A tryptophan in a loop near the C-terminus was the most distinctive residue of this site on a RanBP2-type domain-containing protein from Gammaproteobacteria.

Target sequence: MELVYSNDQLLMVNHVRNLLESAYIKSELRNEFLGSGAGDLAPLDTWPELWVAVDDVEKAKAVISNMDNESALVWHCKGCDEENPAAFDICWQCEKPKT

Starting minibinder, 85 residues: QNQFEEQLIQAIDMIQKVKKIEKNTEIIEILKKQLDILQSILSLMIKIEQKDKKDPKKKDKLEKFFNKNMSELIEKMKSILKKAQ

Co-folded model of the target and the binder:
Amino acid sequence: MELVYSNDQLLMVNHVRNLLESAYIKSELRNEFLGSGAGDLAPLDTWPELWVAVDDVEKAKAVISNMDNESALVWHCKGCDEENPAAFDICWQCEKPKT
Amino acid sequence: QNQFEEQLIQAIDMIQKVKKIEKNTEIIEILKKQLDILQSILSLMIKIEQKDKKDPKKKDKLEKFFNKNMSELIEKMKSILKKAQ
């Protein structure tokens, strides 16, 4: 097992976990802070981590690199010129479809 | 801000429960895409807060957009869980 991703935001780590799963890459989440509700005590001071099998390291790194590139992609609504993240199918401002 | 992050964490946990029941990978991928949209909305809220923190109309619109998408995801997951019981 080798470390391929770490982030202080558990939400980002879970996002990468889902991307790896969709690419058929098994991953292990380590150092997660699980609790009940806001303000829960963290048992560890380390960041959440994703680990993969050695054979999957290069594929996992490619998926993560593509995520970083695509997260910077935006589109502008033709109706209101508002900037939208690439993940949106409709404009968040006016609800017009991307196309 | 923290309330939307908490809701998203709860949705992630709920998806894990759904994965134990729903074996149709196409349905699971739809749920993951909806989660990705929600995470992108949260990231945009943070960006707007840092850049346009004096624009309450944008903040309100993004919060409504988040709530709409979250409600759709939650309803879909509840329907799957209810069908198993």
């Amino acid at each position: 097992m080798e470390l391929v991703y770490s982030n202080d935001q558990l939400l980002m780590v879970n996002h990468v976990r889902n991307l790896l799963e969709s690419a058929y890459i098994k991953s292990e989440l380590r150092n997660e802070f699980l609790g009940s509700g806001a303000g829960d005590l963290a048992p560890l001071d380390t960041w959440p981590e994703l680990w993969v099998a050695v054979d999957d390291v290069e594929k996992a790194k490619a998926v993560i690199s593509n995520m970083d590139n695509e997260s910077a992609l935006v589109w502008h609504c033709k109706g209101c010129d508002e900037e939208n993240p690439a993940a949106f199918d409709i404009c968040w401002q006016c609800e017009k479809p991307k196309t | 801000q923290n309330q939307f992050e908490e809701q998203l964490i709860q949705a992630i946990d709920m998806i894990q429960k759904v994965k134990k029941i729903e074996k149709n990978t196409e349905i699971i991928e739809i749920l993951k895409k909806q989660l990705d949209i929600l995470q992108s909305i949260l990231s945009l809220m943070i960006k707007i807060e840092q850049k346009d923190k004096k624009d309450p109309k944008k903040k309100d619109k993004l919060e409504k957009f988040f709530n709409k998408n979250m409600s759709e995801l939650i309803e879909k997951m509840k329907s799957i869980l209810k069908k198993a019981q």

All structures were modeled, so every effect on binding is a prediction, not a measurement.

The binder's second and third helices initially covered the target's Phe88 and Trp92, while its first and second met a target helix running through Leu11, His15 and Glu21. Each candidate carried substitutions in the incumbent, the best binder so far, and was ranked against it.

## Candidate 1

With aspartate in place of Glu5, arginine in place of Glu6 and alanine in place of Lys33, the binder ranked far worse. Glu5 had touched target Leu11, Glu6 had no stable partner, and Lys33 had formed a salt bridge with target Asp89. Alanine cannot make that bridge, but no reliable pose emerged to identify the cause.

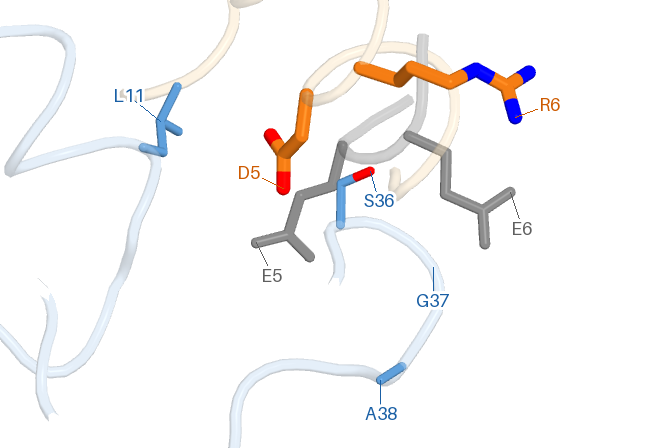
Aspartate in place of Glu5 and arginine in place of Glu6 near target Leu11, with old side chains gray, new ones orange and target residues blue. These views use one predicted model apiece and draw its polar contacts as dashes; a bond that most other predictions lack is treated as absent in the text.

## Candidate 2

Tyrosine in place of Ser40 ranked worse. This small second-helix residue had rested against target Phe88. The variant could not be placed with confidence, perhaps because a rigid ring crowded the spot.

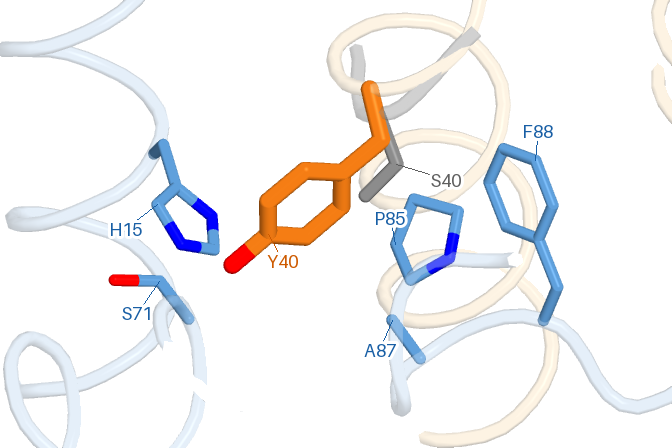
Tyrosine in place of Ser40, with target Pro85, Ala87 and Phe88.

## Candidate 3

Leucine in place of Ile37, alanine in place of Lys47 and leucine in place of Phe65 together ranked far worse, leaving the binding mode uncertain. Ile37 had contacted target Phe88, Lys47 had paired with target Glu83, and Phe65 had spanned target Phe88, Ile90 and Trp92. Losing either the charge or the ring could have mattered.

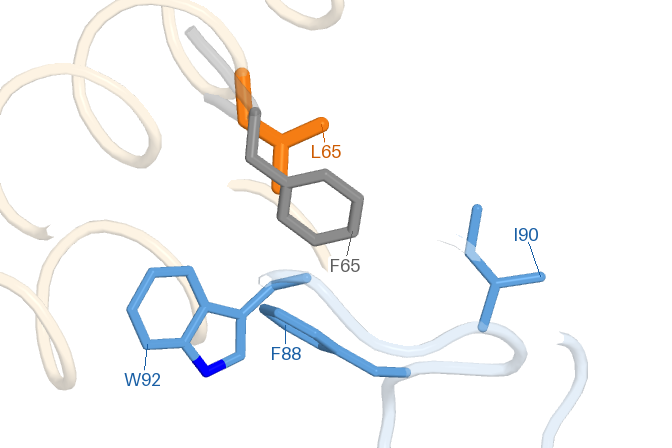
Leucine in place of Phe65, with target Phe88, Ile90 and Trp92.

## Candidate 4

A binder with lysine in place of Gln39, leucine in place of Lys58 and proline in place of Leu62 ranked far worse and lacked a dependable pose. Gln39 had hydrogen-bonded to the backbone of target Leu11; the other two had lain against target Trp92. Proline may also have disrupted the third helix.

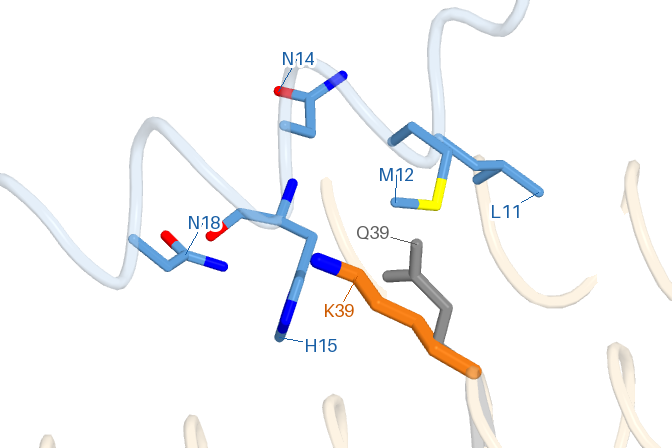
Lysine in place of Gln39, overlaid on the earlier pose near target Leu11 and His15.

## Candidate 5

Leucine in place of Ile12, glutamine in place of Lys19 and leucine in place of Gln39 ranked better, and all were carried forward. Leu12 kept target Asn14 and added His15, while Leu39 gave up the backbone hydrogen bond but covered target Leu11 and His15. Binder positions 19 and 32 lost their salt bridges to target Glu21, and binder Gln16 gained hydrogen bonds to that residue and Asn18. Broader nonpolar packing plausibly outweighed the losses.

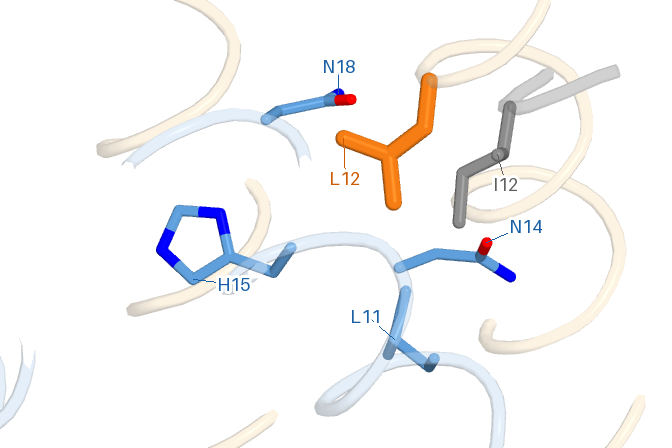
Leucine in place of Ile12, with target Leu11, Asn14, His15 and Asn18.

## Candidate 6

Combining phenylalanine in place of Ser40, phenylalanine in place of Leu62 and leucine in place of Phe65 gave a far worse ranking. The original residues had enclosed the target patch from Pro85 to Trp92. With no trustworthy pose, crowding by the new rings and loss of the old one could not be distinguished.

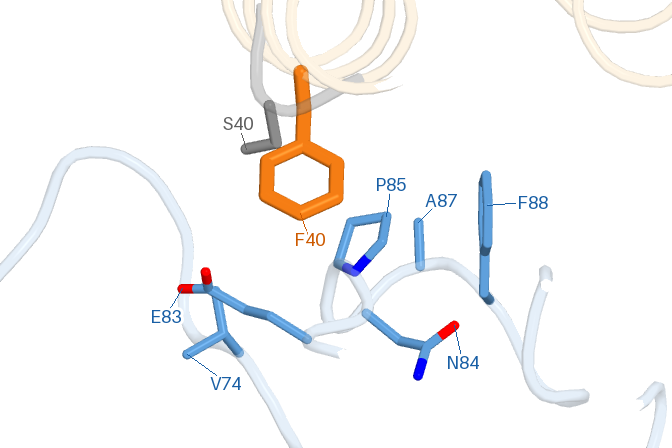
Phenylalanine in place of Ser40, with target Pro85, Ala87 and Phe88.

## Candidate 7

The ranking was worse with alanine in place of Leu8, tyrosine in place of Leu39 and valine in place of Ile48. Tyr39 retained target Leu11 and His15, but Ala8 only grazed Leu11 and Val48 no longer reached target Trp92. Binder Gln16 also lost target Asn18. The shortened side chains probably left the hydrophobic surfaces less well covered.

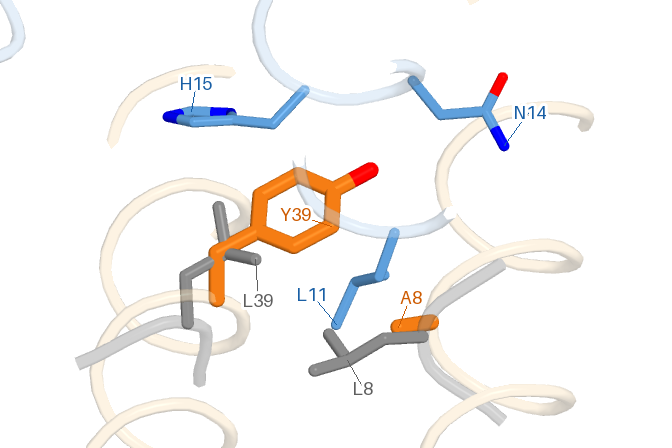
Tyrosine in place of Leu39 and alanine in place of Leu8, with target Leu11 and His15.

## Candidate 8

Serine in place of Lys32, tyrosine in place of Lys33 and glutamate in place of Leu62 ranked far worse, without a credible docked arrangement. The lysines had bonded to target Ser22 and Asp89. Glutamate put a charge where leucine had met target Trp92, a likely but untested contributor.

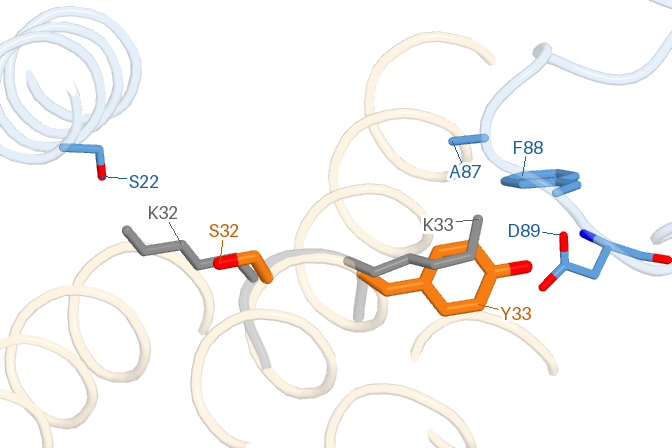
Tyrosine in place of Lys33 and serine in place of Lys32, overlaid on the earlier pose near target Ser22 and Asp89.

## Candidate 9

Given leucine in place of Ile9, asparagine in place of Asp13 and aspartate in place of Ile37, the binder ranked worse. Leu9 added target Leu10 to its Leu11 contact, and Asn13 lost a marginal contact with target Arg17. Whereas Ile37 had covered target Ala87 and Phe88, Asp37 merely brushed Ala87, suggesting that a carboxylate suited this nonpolar surface poorly.

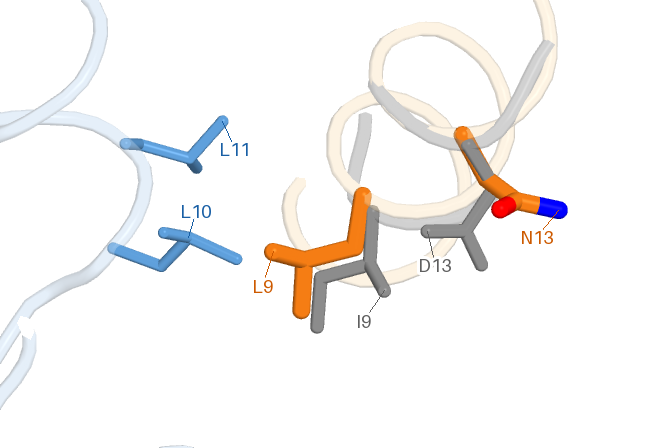
Leucine in place of Ile9 and asparagine in place of Asp13 near target Leu10 and Leu11, with the old binder overlaid on the new pose.

## Candidate 10

On its own, tyrosine in place of Lys61 ranked far worse and left the pose unresolved. The third-helix lysine had lain along target Trp92 and Gln93 and hydrogen-bonded to the Gln93 backbone. A stiff ring presumably could not mimic that flexible, amine-tipped chain.

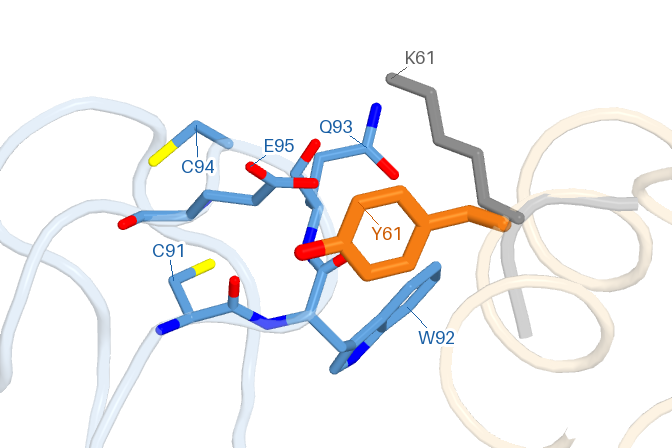
Tyrosine in place of Lys61, overlaid on the earlier pose near target Trp92 and Gln93.

## Candidate 11

Glutamine in place of Glu5, isoleucine in place of Leu12 and aspartate in place of Phe65 ranked far worse. Glu5 and Leu12 had contacted the target helix. No reliable pose remained, but isoleucine had been accommodated at the start, making the charge facing target Phe88, Ile90 and Trp92 a stronger suspect.

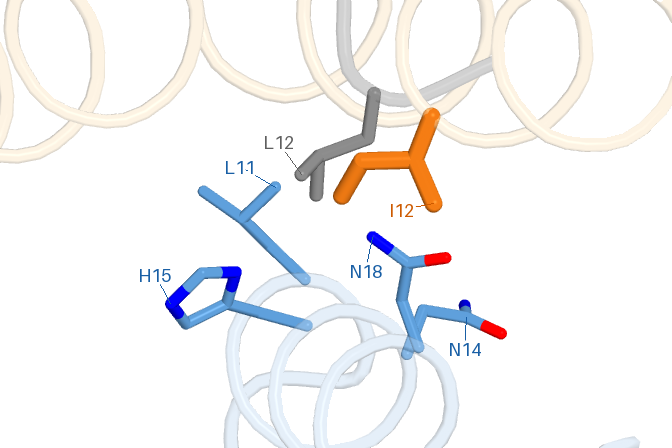
Isoleucine in place of Leu12, with target Asn14 and His15.

## Candidate 12

Tryptophan in place of Ile37, tyrosine in place of Lys61 and histidine in place of Phe65 produced a far worse ranking and an uncertain pose. All three original residues had touched the target's aromatic loop. Tyr61 had been damaging alone, so the result said little about the others.

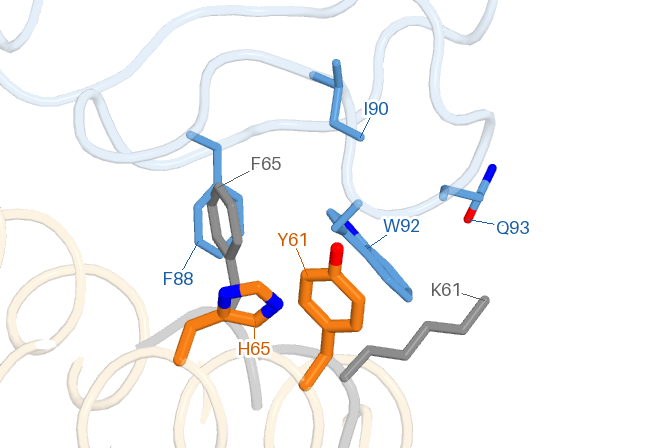
Tyrosine in place of Lys61 and histidine in place of Phe65, with target Phe88, Ile90, Trp92 and Gln93.

## Candidate 13

Arginine in place of Gln16 ranked far better and became the incumbent. The first-helix glutamine had hydrogen-bonded to target Asn18 and Glu21; arginine still lay against Asn18 and formed a salt bridge with Glu21. The backbone of binder Leu12 also gained a hydrogen bond to target Asn18. The charge pair apparently outweighed the nearby positive charge of target Arg17.

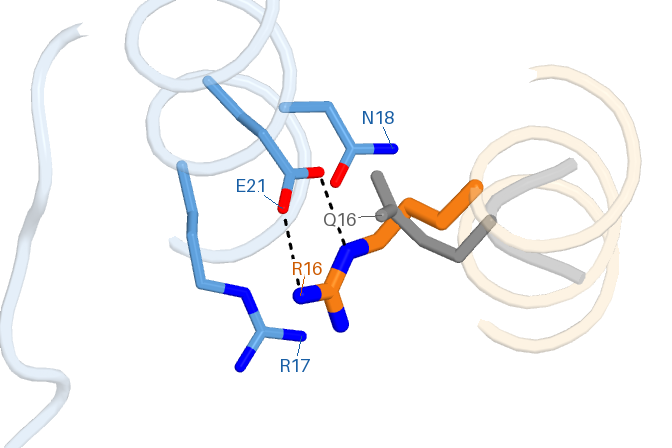
Arginine in place of Gln16, with target Arg17, Asn18 and Glu21.

## Candidate 14

With asparagine in place of Asp13, glutamate in place of Lys17 and asparagine in place of Gln34, the binder ranked about the same, and the incumbent stayed. Position 13 exchanged a salt bridge with target Arg17 for a hydrogen bond, suggesting that its charge was dispensable. The other two positions had no persistent target contact before or after.

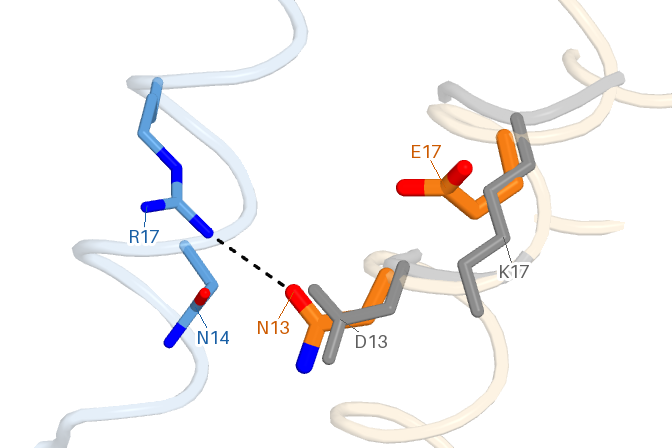
Asparagine in place of Asp13 and glutamate in place of Lys17, with target Asn14 and Arg17.

## Candidate 15

Methionine in place of Ile9, valine in place of Ile37 and glutamine in place of Ile46 ranked better and were retained together. Met9 kept target Leu10 and Leu11 and extended to Asn14, Val37 preserved contact with target Ala87 and Phe88, and position 46 still only skimmed target Gln9. Binder Arg16 gained a hydrogen bond to target Asn18, while binder Asp13 and Lys33 lost their salt bridges. Methionine's reach may have helped, but was not tested alone.

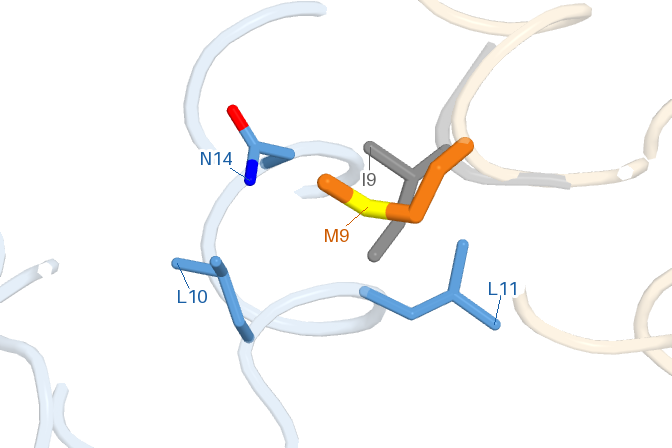
Methionine in place of Ile9, with target Leu10, Leu11 and Asn14.

## Candidate 16

The candidate with aspartate in place of Glu5, glutamine in place of Leu12 and tryptophan in place of Leu39 ranked far worse. Asp5 settled against target Leu11, and Trp39 added target Met12 and a hydrogen bond to His15. Gln12 hydrogen-bonded to target Asn14 and the Leu11 backbone but lost His15 and Asn18. The new polar bonds seemingly did not compensate for leucine's fit.

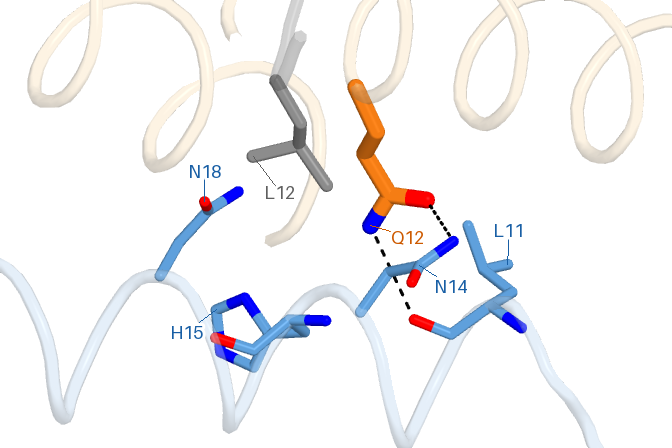
Glutamine in place of Leu12, with target Leu11, Asn14, His15 and Asn18.

## Candidate 17

Glutamate in place of Ser40 left the ranking essentially unchanged and was not adopted. It kept target Pro85 and Phe88 and added a hydrogen bond to Ser71. The position thus accepted a longer, flexible side chain, suggesting that the earlier rings had been too bulky or rigid.

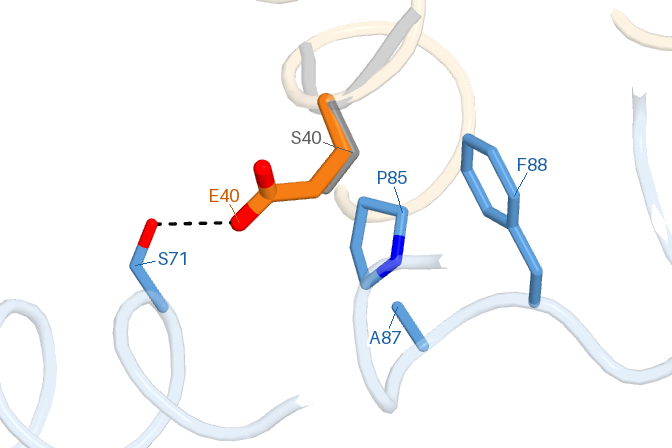
Glutamate in place of Ser40, with target Ser71, Pro85 and Phe88.

## Candidate 18

Aspartate in place of Leu8, methionine in place of Leu62 and leucine in place of Phe65 ranked far worse. Met62 maintained contact with target Trp92, but Asp8 nearly lost target Leu11, and Leu65 kept only target Phe88, losing Ile90 and Trp92. Thinner packing at both ends of the interface was the likely explanation.

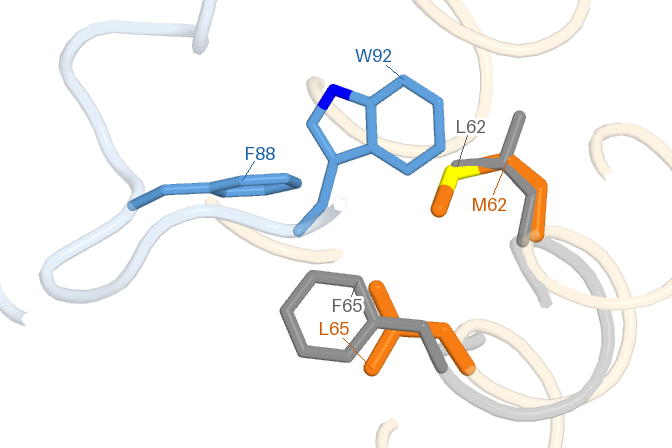
Leucine in place of Phe65 and methionine in place of Leu62 near target Phe88 and Trp92, with the old binder overlaid on the new pose.

## The resulting design

Candidate 15 was the best overall, ranking far better than the start with a confidently predicted interface. It carried Met9, Leu12, Arg16, Gln19, Val37, Leu39 and Gln46.

Final sequence: QNQFEEQLMQALDMIRKVQKIEKNTEIIEILKKQLDVLLSILSLMQKIEQKDKKDPKKKDKLEKFFNKNMSELIEKMKSILKKAQ

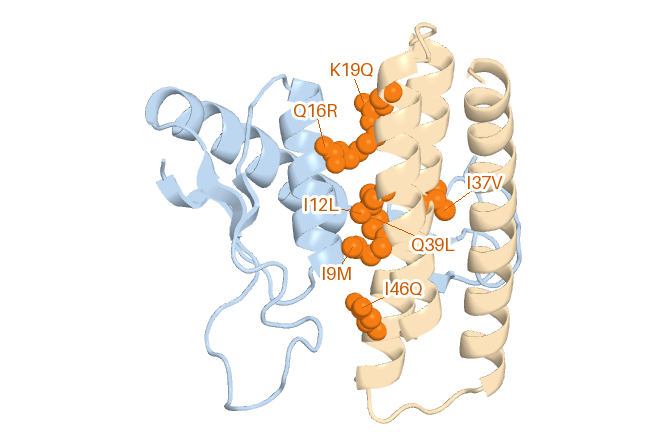
The final complex, with the target pale blue, the binder pale orange and side chains differing from the start as orange spheres.

Along the target's Leu10 to His15 stretch, the predictions favored aliphatic side chains at binder positions 8, 9, 12 and 39. Arginine at 16, paired with target Glu21, gave the only gain traced to a single substitution.

Around target Phe88, Ile90 and Trp92, they favored nonpolar residues at binder positions 37, 41, 44 and 62, serine or glutamate at 40, lysine at 61 and phenylalanine at 65. Every candidate replacing Phe65 ranked far worse, although none changed it alone.

The clearest choices to avoid were tyrosine at 40 or 61. Combined substitutions also argued against acidic residues at 8, 37, 62 or 65, glutamine at 12 and proline within the third helix.